Scientist: How does a nanobody hold a helical surface where greasy and aromatic side chains lie right beside charged ones? That is the problem at this site on RlmI, a bacterial 23S rRNA methyltransferase.

The target sequence is: MQVTLARTIEVKQAWMAKDEAVIYFGYQNHKSLFQKLLREFKEHKDFKDGYRLVTSNLPIINIKLFDEFLVWRTSNKYKR

The starting nanobody is: EVQLVESGGGLVQAGGSLRLFCAASGFTSDYRVWAWLRQAPGKRREWVALISRTGYTLYADSVKDRFTISRDNAKNTVSLQMNSLKPEDTAIYFCARDSVPLDDLWGQGTQVTVSS

Modelled complex:
Amino acid sequence: MQVTLARTIEVKQAWMAKDEAVIYFGYQNHKSLFQKLLREFKEHKDFKDGYRLVTSNLPIINIKLFDEFLVWRTSNKYKR
Amino acid sequence: EVQLVESGGGLVQAGGSLRLFCAASGFTSDYRVWAWLRQAPGKRREWVALISRTGYTLYADSVKDRFTISRDNAKNTVSLQMNSLKPEDTAIYFCARDSVPLDDLWGQGTQVTVSS
């Protein structure tokens, strides 16, 4: 396996800056909704560890945890 | 506007298999959660399988280990492989995608009937 191929999909623990995550998750045209989802995410008992504020006011988001949060949120939406 | 179209439903005997497909028409750059849901006669609609942009999946307990959700981002499709089907799986199956606005995108549904 080439090193280049290993880095195209997986970037270690898959943490991403908030501004990059907006684009990655497809919310670039719905930033207000993304902020609402992010508030729910960082206040959620099970998912809050996926949000961290780094030096220089740079929030980072754990890609896997946010992805799981979205799935969890969707499952609860469809239970109604 | 993006539209979802389901296909692959039909009549199958218990123990059999079916594969459902959902195609999205139109352009989409959002990579949110895709879902398969079903509605059996006299019951409310329930989710059965969910898949995220990164491939994380979640299944309802009633279908776990029998159903497999998959997505093909290049073709803008999602599929549901249904194995070991039971009469209780008889329902109209809907493809849905968690949408940003108020309502999710929904397909019109495809009937799956599992006979004894």

Colleague: It has to cover the nonpolar patches while giving the charges suitable partners. All structures and outcomes here come from prediction, and real binding may differ. Numbering runs sequentially along each chain, with no antibody scheme.

Initially, the binder's CDR2 meets target Y24, D67 and V71, and its CDR1 touches Y27 and the L70, V71 and T74 patch. CDR3 offers two aspartates to target K77, while framework residues gather around target Y78.

Scientist: What does L50N in CDR2 do?

Colleague: It comes out behind in the prediction. The leucine rests against target V71, T74 and S75, whereas the asparagine variant cannot be placed reliably on the target. A polar amide is probably a poor cover for this largely nonpolar patch.

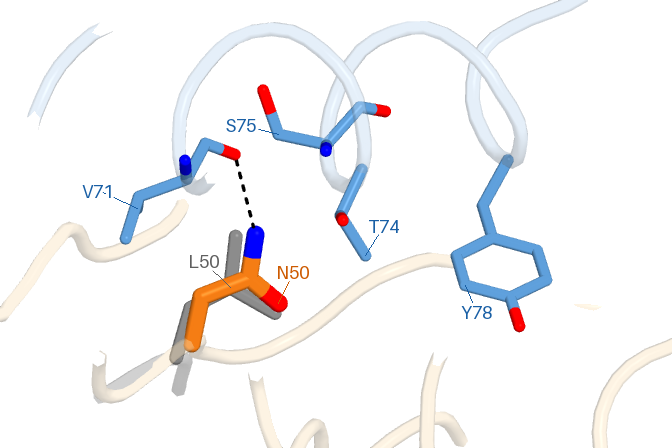
L50N is shown near target V71, T74, S75 and Y78, with the old side chain gray, the new one orange and target residues blue. Only one of the repeated predictions is pictured each time, with dashes for its possible hydrogen bonds; some don't hold up in repeat predictions, and the text doesn't count them.

Scientist: And Y31F/D104N, in CDR1 and CDR3?

Colleague: That variant ranks worse. Binder Y31 only grazes target F25, and phenylalanine finds no lasting partner. D104 has a salt bridge to target K77 and both hydrogen bonds to and leans on Y78, none of which asparagine maintains. Binder A35 also leaves Y78. The lost charge is a plausible cause, but the two mutations are not separated.

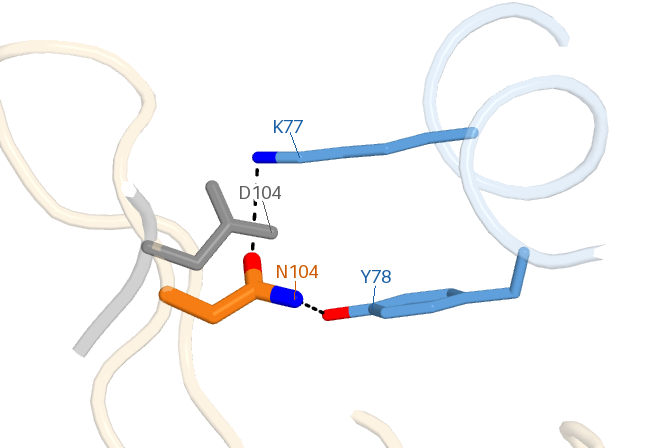
D104N is shown with target K77 and Y78.

Scientist: How about D98L, at the other CDR3 aspartate?

Colleague: It is predicted to impair binding. D98 hydrogen bonds to target T74 and pairs with K77. Leucine touches T74 and Y78 but can make neither polar interaction, and binder A35 again loses Y78. The added nonpolar contact apparently does not repay those losses.

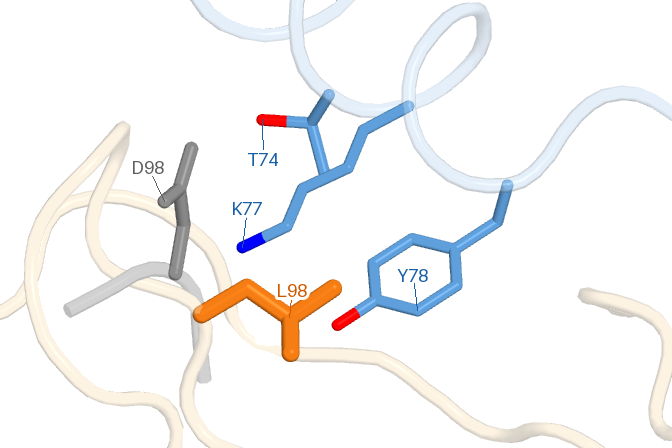
D98L is shown with target T74, K77 and Y78.

Scientist: What happens with D104Q alone?

Colleague: The variant is predicted to bind more weakly. Glutamine keeps both the hydrogen bond and the close contact with target Y78, but being neutral, it forms no salt bridge with K77. That points to the charge pair as something worth having in its own right.

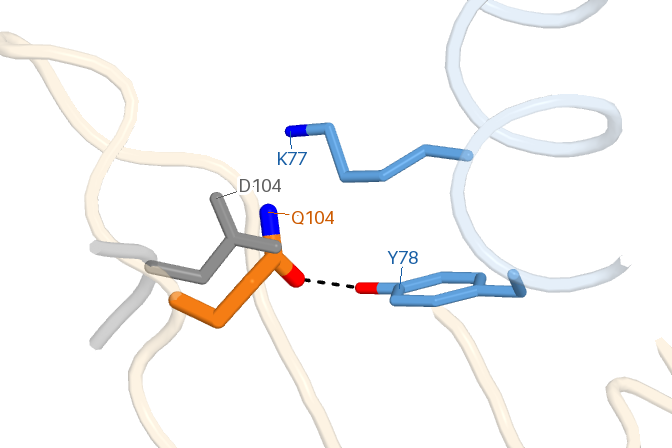
D104Q is shown beside target K77 and Y78.

Scientist: Back in CDR2, what about S52G?

Colleague: It comes out ahead in the prediction and becomes the baseline. Serine's hydrogen bond to target D67 disappears, and glycine only brushes D67 and V71. However, the backbones of binder R53 and T54 now hydrogen bond to D67, and R53 reaches target F25. Removing the side chain seems to let the loop settle around the carboxylate, trading a side-chain bond for main-chain ones.

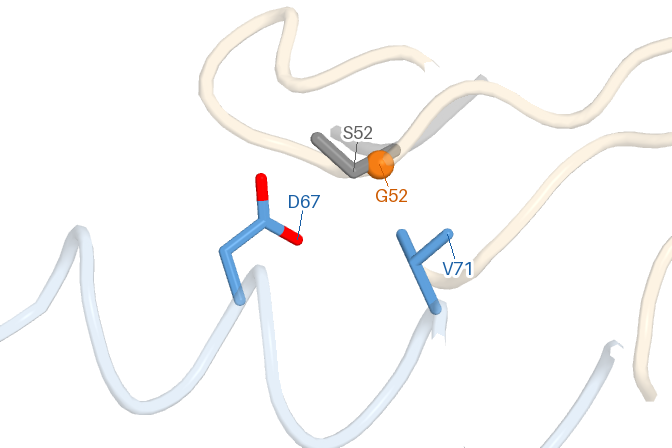
S52G is shown with target D67 and V71.

Scientist: With G52 in place, what does R32G do in CDR1?

Colleague: It ranks about the same, so the baseline keeps arginine. R32 lies against target Y27, while glycine merely skims F25. Binder Y31 picks up target G26 and binder P101 picks up H30, although L50 loses a contact with target Y78. These shifts may roughly cancel, suggesting that the arginine is dispensable here.

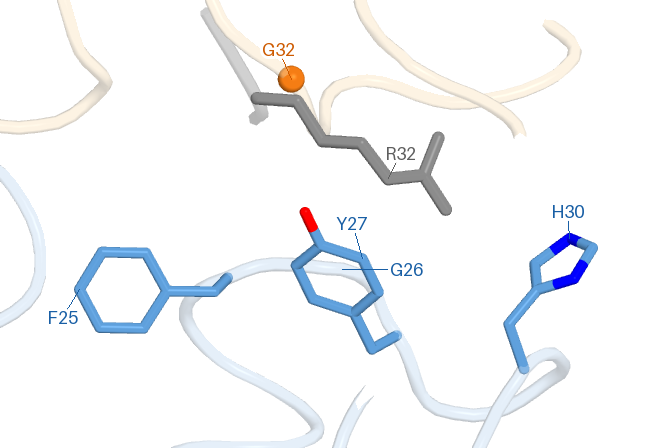
R32G is shown with target F25, G26, Y27 and H30.

Scientist: And R32I/L58W, spanning CDR1 and CDR2?

Colleague: Together they are predicted to diminish binding greatly. Isoleucine keeps target Y27 and adds L70. Binder L58 sits against target V71, but tryptophan makes only glancing contact with V71 and S75. Binder W47 gains target T74 and binder Y56 hydrogen bonds to E68, while L50 loses Y78. The large indole may fit poorly, but the contacts do not explain so steep a fall, and neither mutation can be blamed alone.

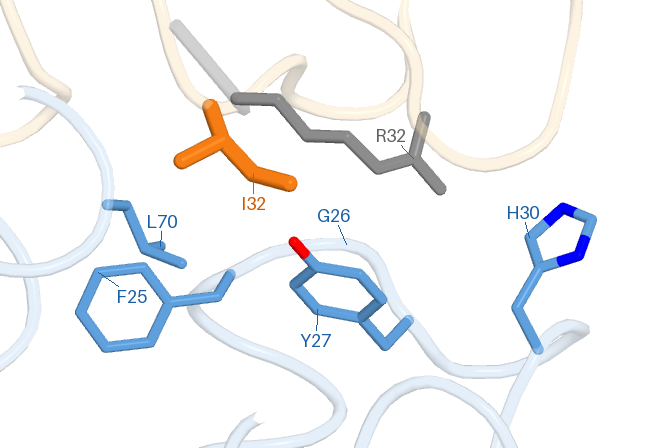
R32I is shown with target F25, G26, Y27, H30 and L70.

Scientist: What comes of T54H in CDR2?

Colleague: This one is predicted to boost binding, and it joins G52 in the baseline. Threonine touches target Y24 and hydrogen bonds to D67 through side chain and backbone. Histidine gives up the side-chain bond to D67 but keeps the rest, hydrogen bonds to Y24 and reaches I63 and K64. The backbones of binder G55 and Y56 also bond to D67. A flat ring with polar nitrogens seems well suited to this mixed corner.

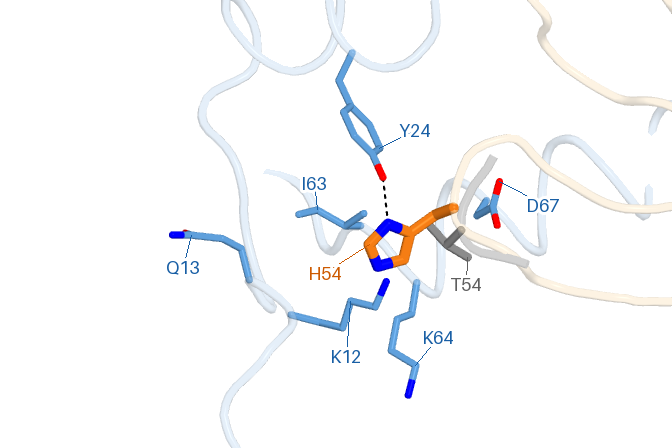
T54H is shown with target Y24, I63, K64 and D67 among its neighbours.

Scientist: What about G52K/Y56M, both in that loop?

Colleague: The pair ranks far worse. In the baseline, G52 lies just off target D67 and V71, and binder Y56 covers D67, E68 and V71. The variant has no dependable placement, so its new contacts cannot be read. Lysine might seem a natural partner for D67, but it may lack room. The methionine could contribute too.

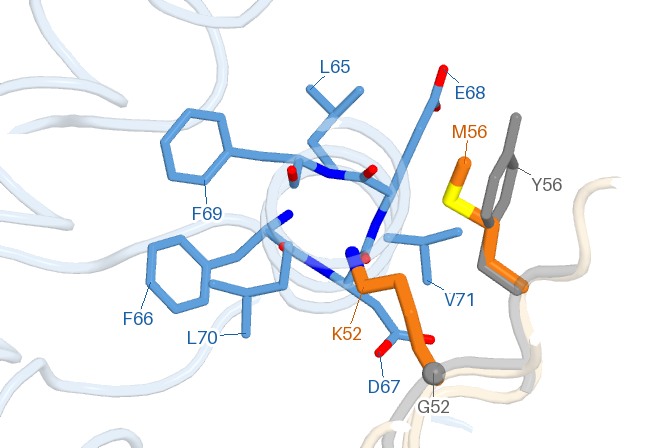
G52K/Y56M is laid onto the earlier design's pose, near target D67, E68, L70 and V71.

Scientist: And G52L by itself?

Colleague: It falls far behind in the prediction, again without a trustworthy bound arrangement. So a bulky residue replacing glycine beside target D67 and V71 is enough on its own. With glycine also outranking serine, the likely explanation is that the loop needs close approach or a backbone shape that glycine readily adopts.

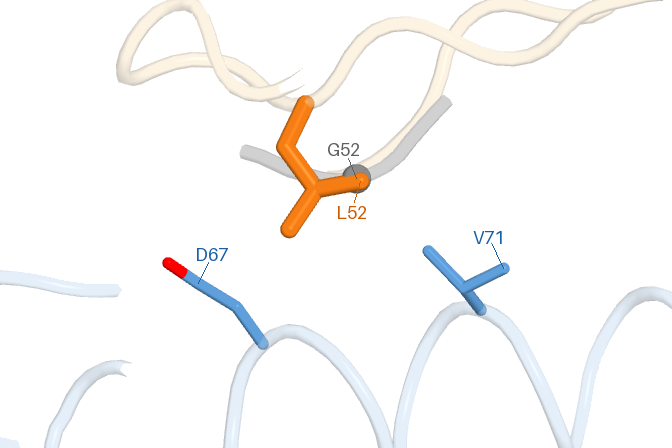
G52L is shown with target D67 and V71.

Scientist: How does R32L/R53N fare, replacing an arginine in both CDR1 and CDR2?

Colleague: It is predicted to bind more weakly. In this baseline, R32 touches target Y27 and hydrogen bonds to the G26 backbone, while leucine holds nothing consistently. R53 lies along target Y24 and F25 and bonds to the Y24 backbone and to D67, while asparagine hardly reaches D67. Binder Y31 gains contacts, but V33, L50 and H54 lose target L70, Y78 and I63, respectively. Since R32G was tolerated earlier, losing R53's reach is the likelier cause, though that is not isolated.

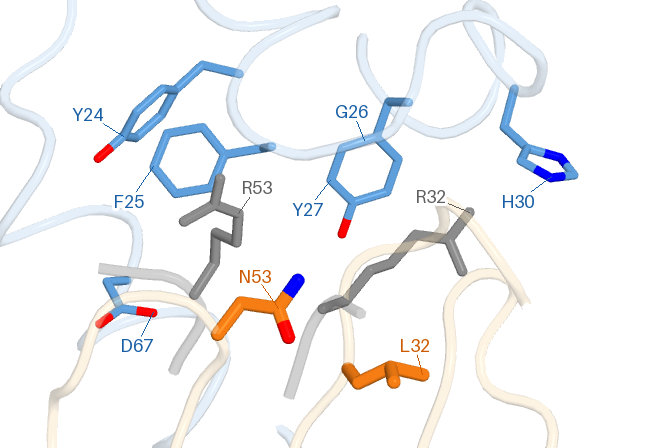
R32L/R53N is shown with target Y24, F25, G26, Y27, H30 and D67.

Scientist: What about Y56S/V100Q, in CDR2 and CDR3?

Colleague: The variant is predicted to bind more tightly, and both mutations enter the baseline. Serine gives up tyrosine's contact with target V71 but stays against D67 and E68, adding a hydrogen bond to D67 alongside the backbone one. Glutamine exchanges valine's contact with target L33 for a hydrogen bond to R73. Binder Y31 gains target F25 and G26, while L50 loses V71 and D98 loses T74. Both new side chains offer polar groups to charged partners, which may explain the gain, but the credit cannot be divided.

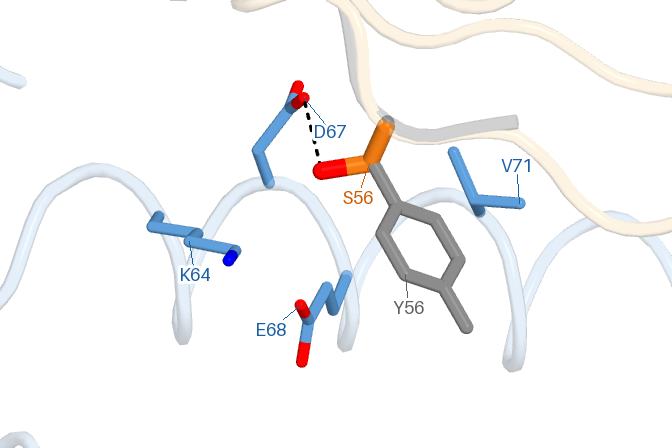
Y56S is shown with target K64, D67, E68 and V71.

Scientist: On that baseline, what does D104V do?

Colleague: It is predicted to impair binding. Valine touches target K77 and Y78, but the aspartate's salt bridge and hydrogen bond are gone, and binder Y31 loses target F25. As with glutamine, simply occupying the spot appears to be no substitute for a carboxylate.

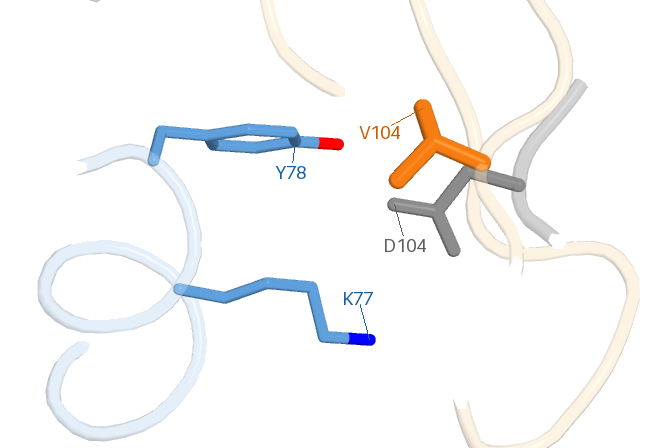
D104V is shown against target K77 and Y78.

Scientist: And R32S/D104E?

Colleague: That combination ranks worse. Serine touches target F25 in place of arginine's G26 and Y27. Glutamate retains the charge yet keeps no stable hold on K77 or Y78. The backbones of binder D98 and Q100 bond to K77 and L50 regains target V71, but Y31 loses F25 and G26, and R53 no longer lies against Y24. Aspartate's shorter length may matter, although R32S clouds that reading.

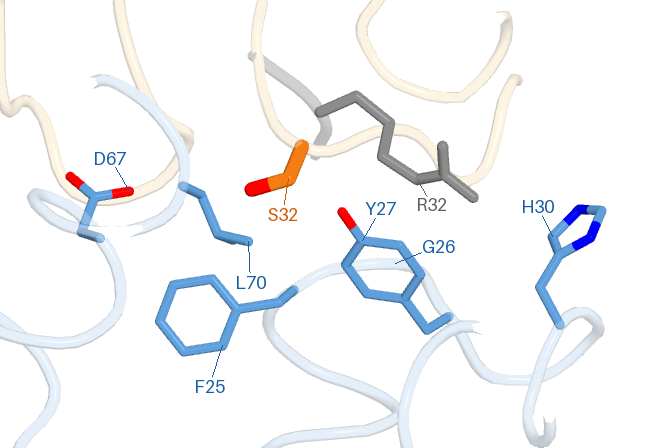
R32S is shown with target F25, G26, Y27, H30, D67 and L70.

Scientist: What does V33T do in CDR1?

Colleague: The prediction is essentially unchanged, and valine stays. It contacts target L70, V71 and T74, and threonine keeps the latter two. Binder D98 recovers its hydrogen bond to T74, while L50 loses target Y78. Threonine's similar branched shape probably lets it fill much the same space.

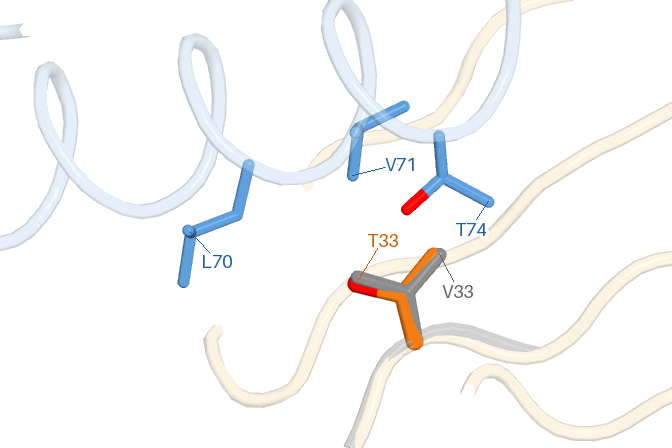
V33T is shown with target L70, V71 and T74.

Scientist: And V33Y?

Colleague: It is predicted to diminish binding sharply. Of valine's partners, tyrosine keeps only target T74. Binder Y31 loses target F25 and G26, and P101 loses H30, despite L50 gaining V71 and D104 leaning on Y78. The ring is probably too large for this spot and displaces the neighbouring loops.

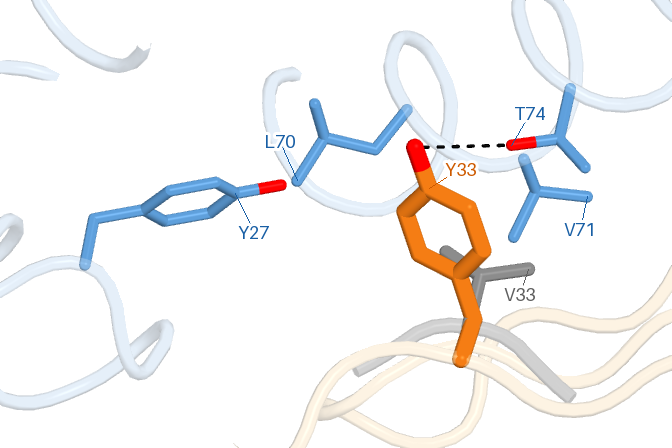
V33Y is shown with target Y27, L70, V71 and T74.

Scientist: Which design is best overall?

Colleague: The one carrying S52G/T54H/Y56S/V100Q. It ranks far better than the start, and its interface is predicted with confidence.

Its sequence is: EVQLVESGGGLVQAGGSLRLFCAASGFTSDYRVWAWLRQAPGKRREWVALIGRHGSTLYADSVKDRFTISRDNAKNTVSLQMNSLKPEDTAIYFCARDSQPLDDLWGQGTQVTVSS

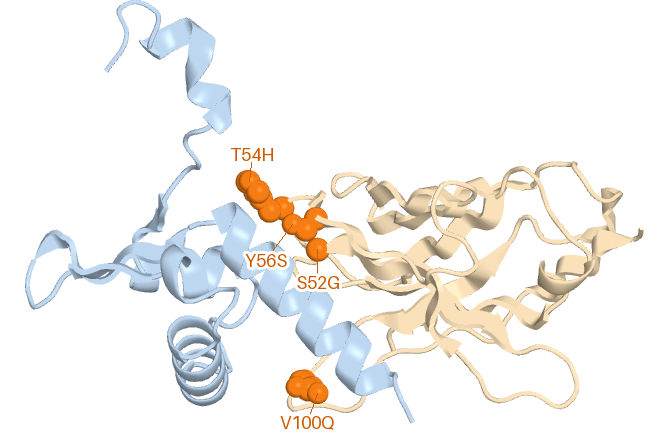
The whole final complex is shown with the target pale blue, the binder pale orange and side chains that differ from the start as orange spheres.

Scientist: So what does this target want from a binder?

Colleague: The predictions favor a CDR2 whose backbone hydrogen bonds to target D67, with glycine at binder position 52 and histidine at 54 reaching target Y24 and I63. Binder R53 also meets Y24, though its value is less certain. Polar S56 and Q100, facing target D67 and R73, are favored as a pair.

Along the helix, they favor a compact valine or threonine at binder position 33, leucine at 50, and aspartates at 98 and 104 for target K77. Framework A35, L37, W47 and W106 surround target Y78, though none is varied here. Position 32 can do without its side chain in at least one setting.

They disfavor bulk at binder positions 33 and 52, asparagine at 50, and giving up either salt bridge for nonpolar contact.